The binder covered a mixed patch on a PTS EIIA type-1 domain-containing protein from Spiroplasma clarkii: a strand and neighbouring loops with exposed aromatic side chains, bordered by a lysine and several glutamates. The starting design was a 94-residue minibinder. All structures and outcomes here came from a structural model, and are plausible predictions that no experiment has checked.

Target sequence: MSNFEIFSPCDLKILSTTIHKVTNKTILKIVFTPLNEKFQIPLDGVVSVIKPFNYYYEISNKKNNVSVNLTIGEESEQAFGVGFDMKVVVGQPVSVGDRLLTIDKEELANSIKSLNSILEIIVDDDLKIDFAKLKLQKEYLSGEQII

Starting binder sequence: SNIDFSDITEDMSAEEVIEAIKKKIEATDTEGVPKEYDNANGGGKLTDEEIERARKKLQSMPDEEFKYFIIKLIKTQKGLNLQLFIVDMYEPKQ

In silico complex, binder last:
């Protein structure tokens, strides 16, 4: 029985998934393309990191020893923040469904390499989650449960 | 640091805009300002590879394109520290 739930941050199509281990943690990496422009919080927690130019976010749920990283687009620093309309700040407590950011796909099509994005789900090995048994859909709507 | 950019307008030449921004940066003591621009509320950093890609993109811009781009960033009012990072990286062409 899972102690946490992960919900899709946007309408998306999954392009690939990989599972790998780092020290004491297991990571499910989901590469996807967003099908819409509005992103919402995928995990209850606290916004722990935002990179300059607002294309990268970390959300941490310390109660359940799970976190997510969201990278929007490829080589997205080359937009210099234009087309990334951030709606949160670091340290902000957040709930699933809260607005995370809005992107401008037309602007980004002219500035970054692609909109291919990454959702990483990071769990402590003590949780004994077997991502290999997880059956993922090819597409998700915003707010649909992924885990 | 709060640099006032309100005197930079679209009716200035690209050269005038770039020179005005450089004067504002030169007048600002940056010793206490991180060279890596962070979100004021975030601790994330660009990697060396990301910084180099950003630098190369700025260096490839003609001065007129850079003027239009930086005016757009100023008008958004978000990421003012990121605007300083961008201007610091820009090297106008001879």
């Amino acid at each position: 029985m899972s102690n946490f739930e992960i919900f899709s941050p946007c309408d998306l199509k999954i392009l690939s998934t990989t599972i790998h281990k780092v020290t004491n943690k297991t990571i499910l990496k989901i590469v996807f393309t967003p099908l819409n422009e509005k992103f919402q919080i995928p995990l209850d927690g606290v916004v722990s990191v935002i990179k300059p130019f607002n294309y990268y976010y970390e959300i941490s749920n310390k109660k359940n020893n799970v976190s997510v990283n969201l990278t929007i687009g490829e080589e997205s620093e080359q937009a210099f923040g234009v087309g990334f309309d951030m709606k949160v700040v670091v340290g902000q407590p957040v709930s699933v469904g809260d607005r995370l950011l809005t992107i401008d796909k037309e602007e980004l099509a002219n500035s970054i390499k692609s909109l291919n994005s990454i959702l990483e789900i990071i769990v402590d090995d003590d949780l004994k989650i077997d991502f290999a048994k997880l059956k993922l859909q090819k597409e998700y709507l915003s707010g649909e449960q992924i885990i | 640091s709060n640099i006032d950019f309100s005197d930079i307008t679209e009716d200035m030449s690209a050269e005038e805009v770039i020179e005005a921004i450089k004067k504002k940066i030169e007048a600002t003591d940056t010793e206490g300002v991180p060279k890596e621009y962070d979100n004021a509320n975030g601790g994330g950093k660009l990697t060396d590879e990301e910084i180099e890609r950003a630098r190369k993109k700025l260096q490839s811009m003609p001065d007129e394109e850079f003027k239009y781009f930086i005016i757009k960033l100023i008008k958004t009012q978000k990421g003012l520290n990121l605007q300083l990072f961008i201007v610091d990286m820009y090297e106008p062409k001879q």

In the starting model, binder helix 3 lay across the target's K51, E75, E77 and F80. Helix 4 reached target F80, V82 and E107, while helix 5 and a loop met target F53. Mutations always refer to the binder, and each candidate was made from the running best and compared with it.

The first candidate combined R53E and L82V. R53 had formed salt bridges with target E75 and E77, and L82 had rested against target F53. Predicted binding was reduced. The glutamate only grazed target E77 and Q78, and the valine made no lasting contact. Placing a negative charge beside two carboxylates was a likely cost, though the shorter valine may also have mattered.

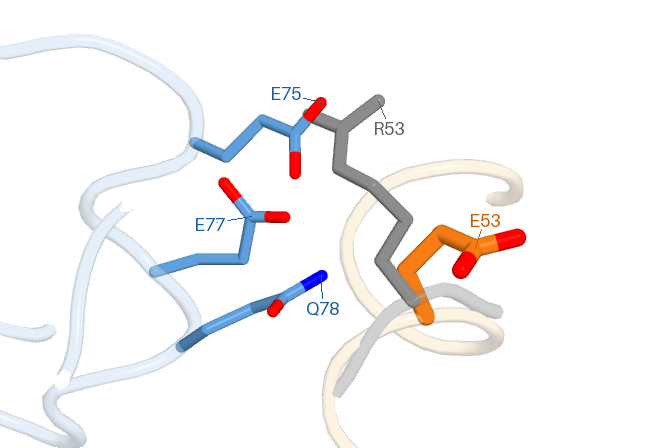
R53E beside target E75, E77 and Q78, with the old side chain in gray, the new one in orange and target residues in blue. Dashes in these pictures mark polar contacts in a single prediction; only those that persist from model to model count as bonds in the text.

Next came L46Y and F85W, replacing a loop leucine that lay against target P52, F53 and Y55 and a helix 5 phenylalanine that touched target F53. Predicted affinity fell. Y46 added a hydrogen bond to the target's P52 backbone and reached its E77, while W85 spanned target F53 and F80. These added contacts did not explain the decline.

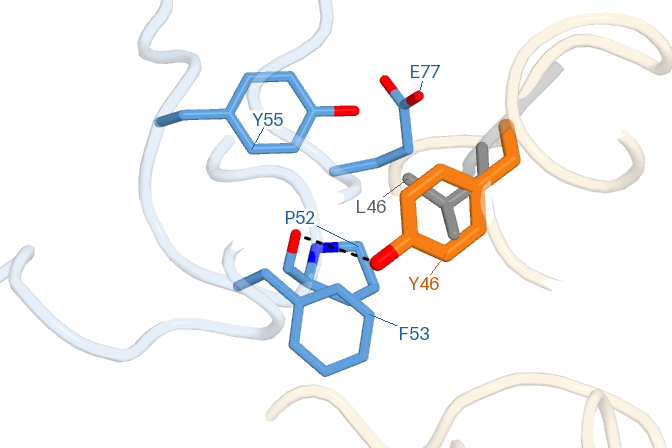
L46Y with target P52, F53, Y55 and E77.

E50L was then paired with L82V. In helix 3, E50 had made a salt bridge to target K51 and a hydrogen bond to target Y55, despite sitting near the like-charged E77. The pair was predicted to be severely damaging, and the model could no longer place the binder reliably. Leucine can make neither polar interaction, and L82V had not unseated the binder before, so E50L was the stronger suspect.

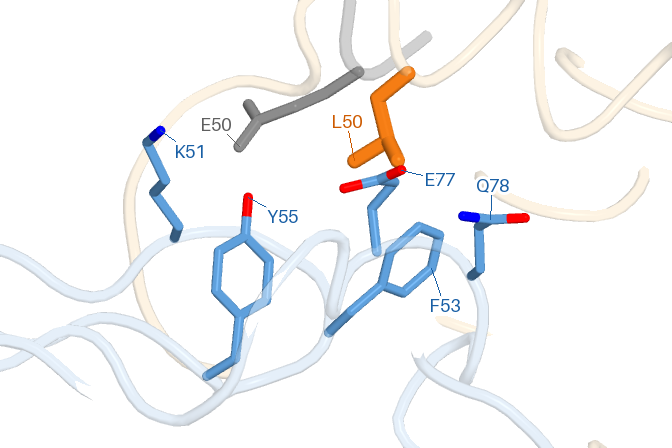
E50L, laid onto the earlier design's pose, with target K51, Y55 and E77.

A54M and D88Y changed a helix 3 alanine touching target F80 and a helix 5 aspartate with no stable contact. This candidate was predicted to be advantageous and became the running best. M54 reached target F53, E77 and F80, suggesting that a long, flexible side chain filled space between the two rings. Y88 made no steady contact here, but binder Y37 gained contacts with target I50, K51 and N54, so the benefit could not be assigned to methionine alone.

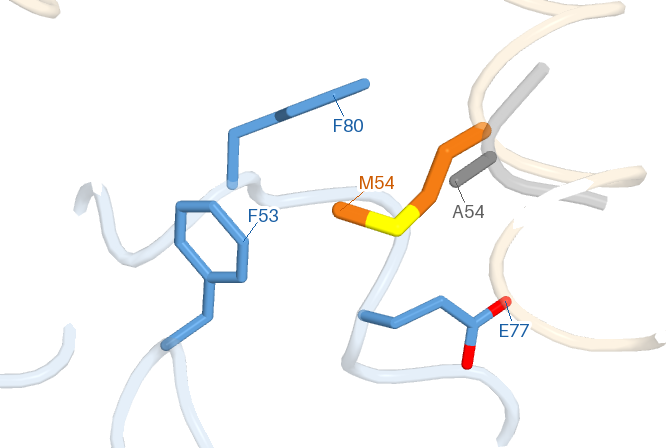
A54M with target F53, E77 and F80.

The following candidate carried G42Q, M54Y and F69E. The loop glycine had no regular partner, M54 bridged the target's two phenylalanines, and F69 in helix 4 leaned on target F80. Predicted affinity fell sharply. Q42 hydrogen-bonded to target N54, but Y54 kept only F80 and E69 lost hold of the target. Thinner hydrophobic cover over the rings probably outweighed the new bond.

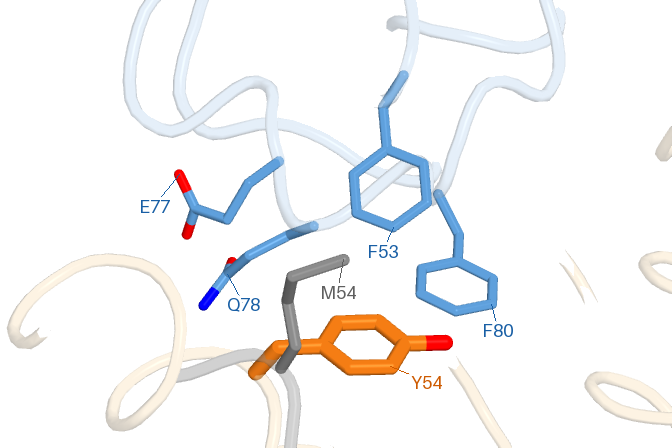
M54Y with target F53, E77, Q78 and F80.

G44T, F85Y and M89Q altered a loop glycine that skimmed target residues V49 to P52 and two helix 5 residues that, in the running best, touched target F80. Together they were expected to reduce affinity. T44 settled against target V49 and K51, but Y85 hardly met F80 and Q89 made no stable contact. More polar side chains may have suited that aromatic surface poorly.

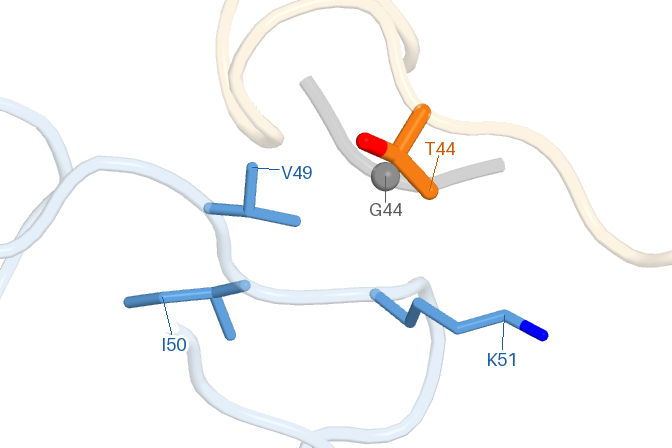
G44T with target V49, I50 and K51.

In another candidate, F69W and F85A replaced two residues touching target F80, and Q77N shortened a loop glutamine bonded to the target's G81 backbone. Predicted binding was reduced. W69 shifted to target A79, V82 and S111, A85 touched target F53, and N77 bonded to the F80 backbone instead. The departure of both phenylalanines from target F80 was a plausible cause.

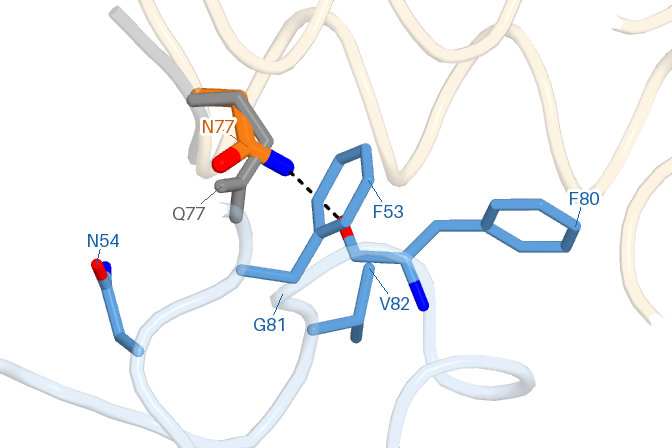
Q77N with target N54, F80, G81 and V82.

L58M and N81F followed. L58 in helix 3 had contacted target F80, and N81 in helix 5 had hydrogen-bonded to the target's F53 backbone. The combination was predicted to be damaging. M58 still met F80, whereas F81 only brushed F53. Trading a backbone hydrogen bond for a ring that found little to rest on may have been the cost.

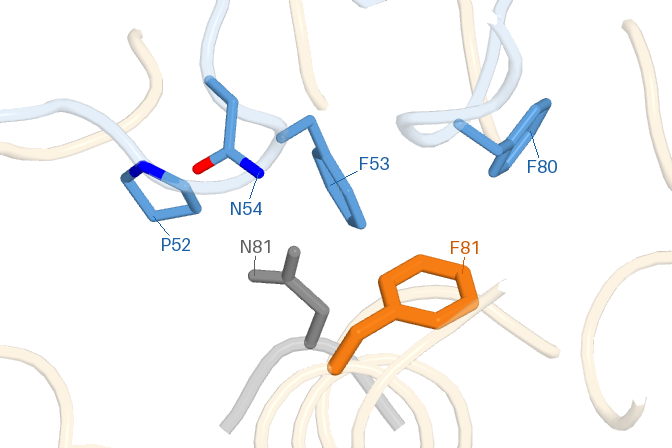
N81F with target P52, F53, N54 and F80.

A27E, D38Y and P92L, in helices 1, 2 and 5, all replaced residues without steady target contacts. Predicted binding was improved, and this became the running best. The new side chains also stayed off the target. Elsewhere, binder K57 and M61 gained contact with target F80 and binder Y68 bonded to target E107, while binder Y37 lost its recently gained contacts. The effect was presumably indirect, perhaps a change in how the helices sat.

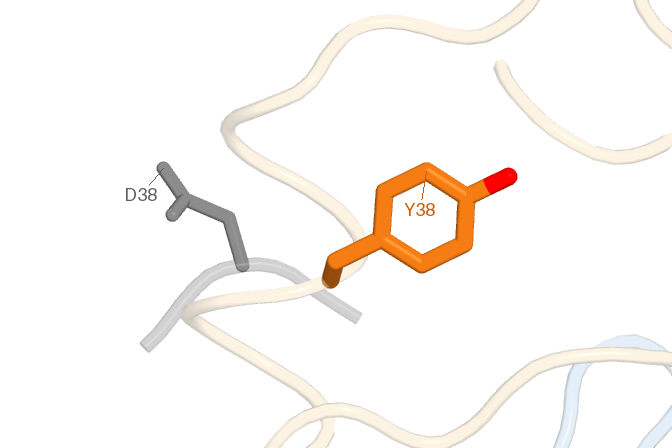
D38Y, with no target residue close enough to be drawn.

K45W and Q77Y changed two loop residues. K45 had lightly touched target K51 and P52, and Q77 now hydrogen-bonded to target N54 and the F84 backbone. Predicted binding was essentially unchanged, so neither was kept. W45 rested on target P52, and Y77 preserved both bonds while adding one to the target's G81 backbone. Tyrosine could apparently take over the glutamine's polar role.

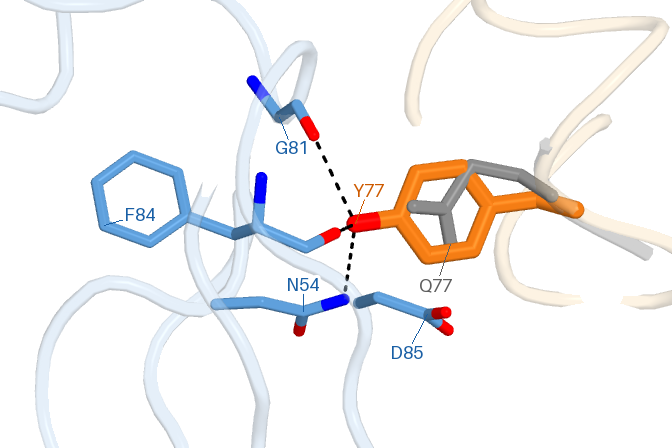
Q77Y with target N54, G81, F84 and D85.

Y37I and N41F came next. Y37 in helix 2 lay on target P52, and N41 in the adjoining loop paired backbone to backbone with target I50. The mutations were predicted to be tolerated, without displacing the running best. I37 nearly lost P52, while F41 kept the backbone bond and covered target I50, K51 and P52. The gain and loss may have cancelled.

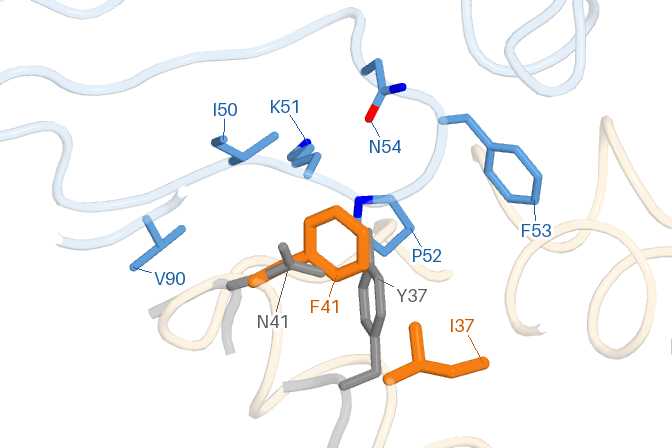
N41F and Y37I with target I50, K51, P52, F53 and N54.

Q77L and F85L put leucine in place of the hydrogen-bonding glutamine and of a ring now lying across target P52, F53 and N54. Predicted affinity fell. L77 lost both bonds, and L85 retained only P52 and F53. Unlike tyrosine, leucine has no polar group to offer at position 77, which could explain the result, as could the smaller surface at 85.

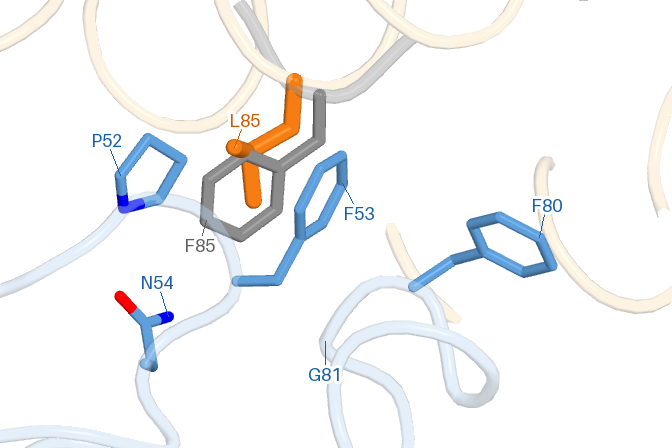
F85L with target P52, F53 and N54.

E50D shortened the glutamate that held target K51 and Y55, while L73W enlarged a helix 4 leucine lying on target G81 and V82. This was expected to reduce affinity greatly. D50 lost both polar partners yet stayed near the target's negative E77, suggesting that reach mattered as well as charge. W73 moved onto target F53 and F80, and binder Q77 lost its hydrogen bonds, so the tryptophan may have been disruptive too.

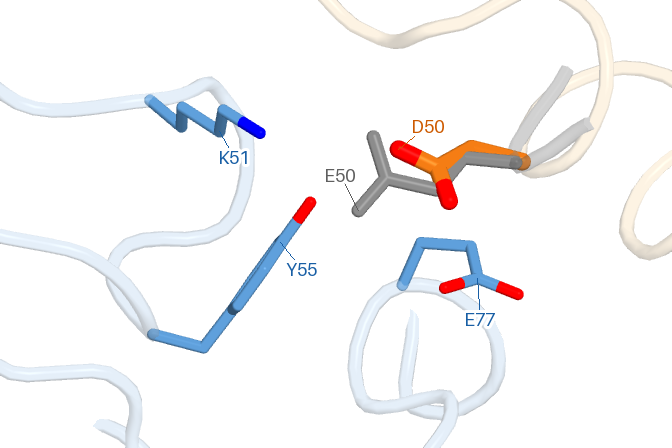
E50D with target K51, Y55 and E77.

R53E returned alongside Y68F and K72V. R53 still paired with target E75 and E77, while in helix 4, Y68 bonded to target E107 and K72 touched target V82. Predicted binding was strongly reduced. The salt bridges vanished, and F68, lacking a hydroxyl, scarcely reached E107, although V72 still met V82. Losing polar contacts at two acidic sites probably compounded the harm.

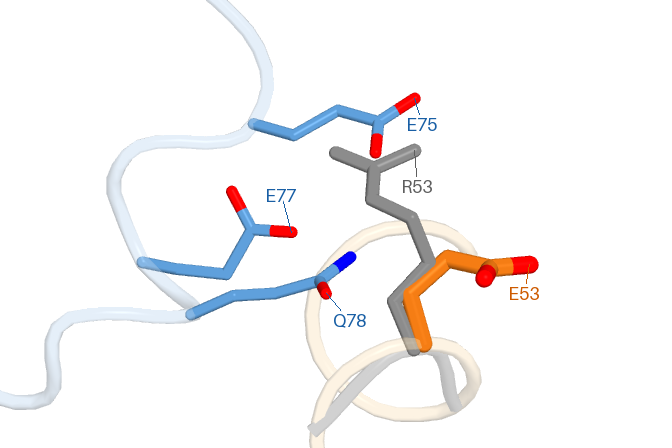
R53E with target E75, E77 and Q78.

R53H and Q77L changed that same arginine and the glutamine bonded to target N54 and F84. The predicted damage was large. H53 hydrogen-bonded to target E77 but formed no salt bridge, L77 merely touched target G81, and binder Y68 let go of target E107. Histidine, shorter and mostly neutral, seemed a poor substitute for arginine, though Q77L may have shared the cost.

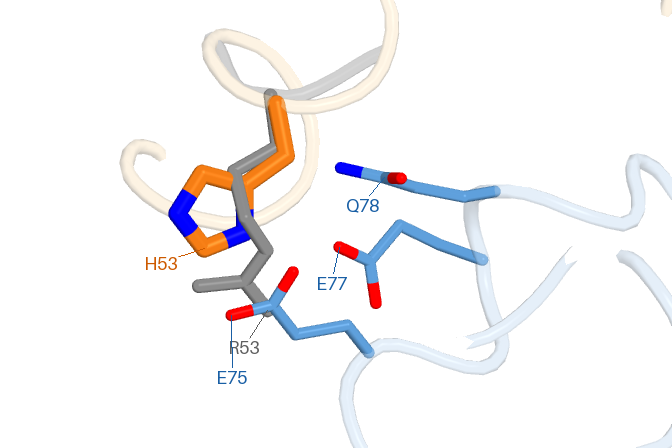
R53H with target E75, E77 and Q78.

Y37L and M89S replaced the tyrosine on target P52 and a methionine spanning target F53 and F80. Predicted affinity dropped steeply. Neither new residue held a contact, and binder K57 and M61 also left F80. Since Y37I had been tolerated, albeit with N41F, the small, polar serine was the likelier cause.

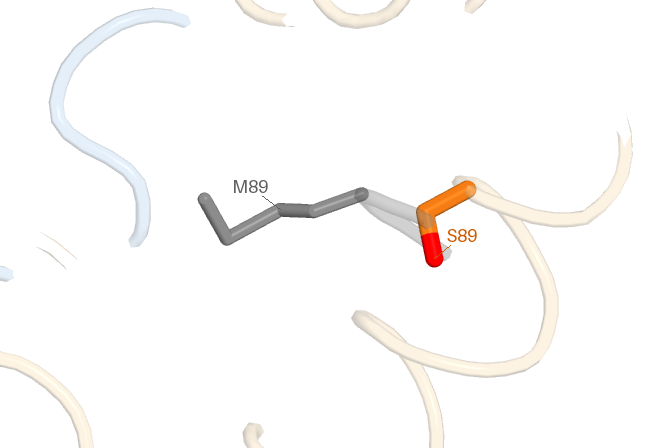
M89S, with the old binder laid onto the new pose and no target residue close enough to be drawn.

L46I and Y88F were conservative changes to the leucine on target P52, F53 and Y55 and to a tyrosine that by now touched target F53. Predicted binding stayed about level, and the running best stood. I46 made only glancing contacts, while F88 kept F53 and binder K45 gained a backbone hydrogen bond to target K51. The hydroxyl at 88 appeared dispensable.

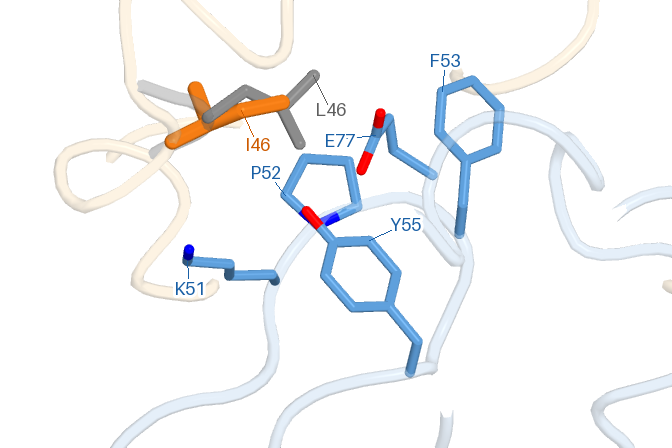
L46I with target K51, P52, F53 and Y55.

I21L and P34Y changed residues in helices 1 and 2 that had no stable target contact. They were expected to enhance affinity and were carried forward. Neither new residue engaged the target, but binder Y37 bonded to the target's K51 backbone and binder L84 met target P52, while Q77 and M89 each lost a contact. Replacing the proline may have repositioned helix 2, though the contacts gave no clear explanation.

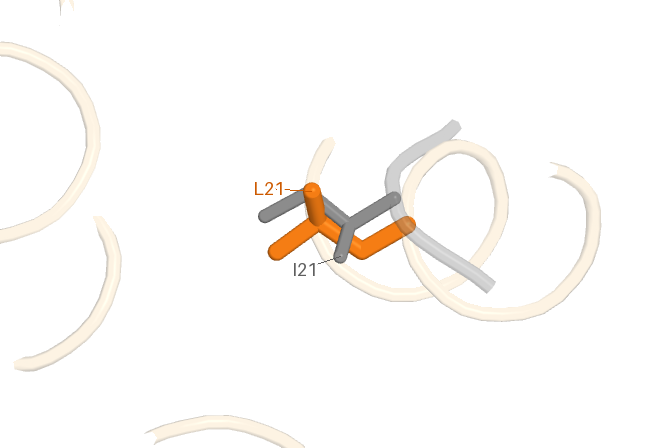
I21L, with no target residue close enough to be drawn.

That candidate was the best overall, carrying I21L, A27E, P34Y, D38Y, A54M, D88Y and P92L. Its interface was confidently modelled, and its predicted binding was greatly improved over the start.

Final binder sequence: SNIDFSDITEDMSAEEVIEALKKKIEETDTEGVYKEYYNANGGGKLTDEEIERMRKKLQSMPDEEFKYFIIKLIKTQKGLNLQLFIVYMYELKQ

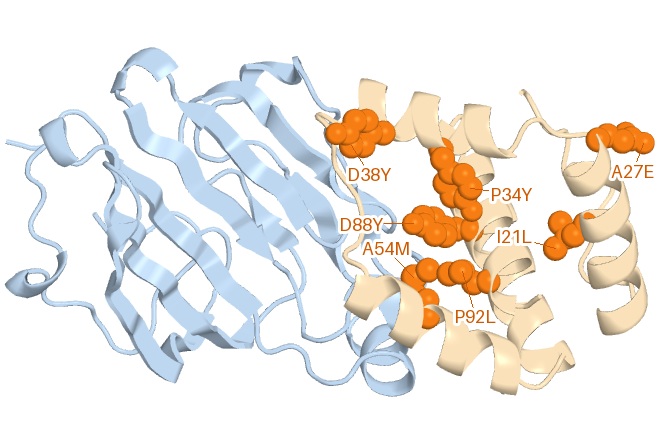
The final complex, with the target in pale blue, the binder in pale orange and side chains that differ from the start as orange spheres.

Although no mutation was tested alone, the predictions favored a hydrophobic cover over target F53 and F80, supplied by binder M54, L58, M61, F69, F85, Y88 and M89, with L46 on target P52 and Y55 and L73 on target V82. Around it, they favored a full-length glutamate at binder position 50 for target K51 and Y55, and an arginine at 53 for target E75 and E77. Hydrogen bonds completed the rim, from binder K57 to the target's Q78 and S111 backbone, Y68 to target E107, and glutamine or tyrosine at 77 to target N54. The backbone pairing at binder position 41 accepted a different side chain, and positions away from the interface proved worth varying. The predictions argued against removing or shortening the charged anchors, placing small or polar residues over the target's rings, and assuming that a bulkier aromatic would help simply because it made more contacts.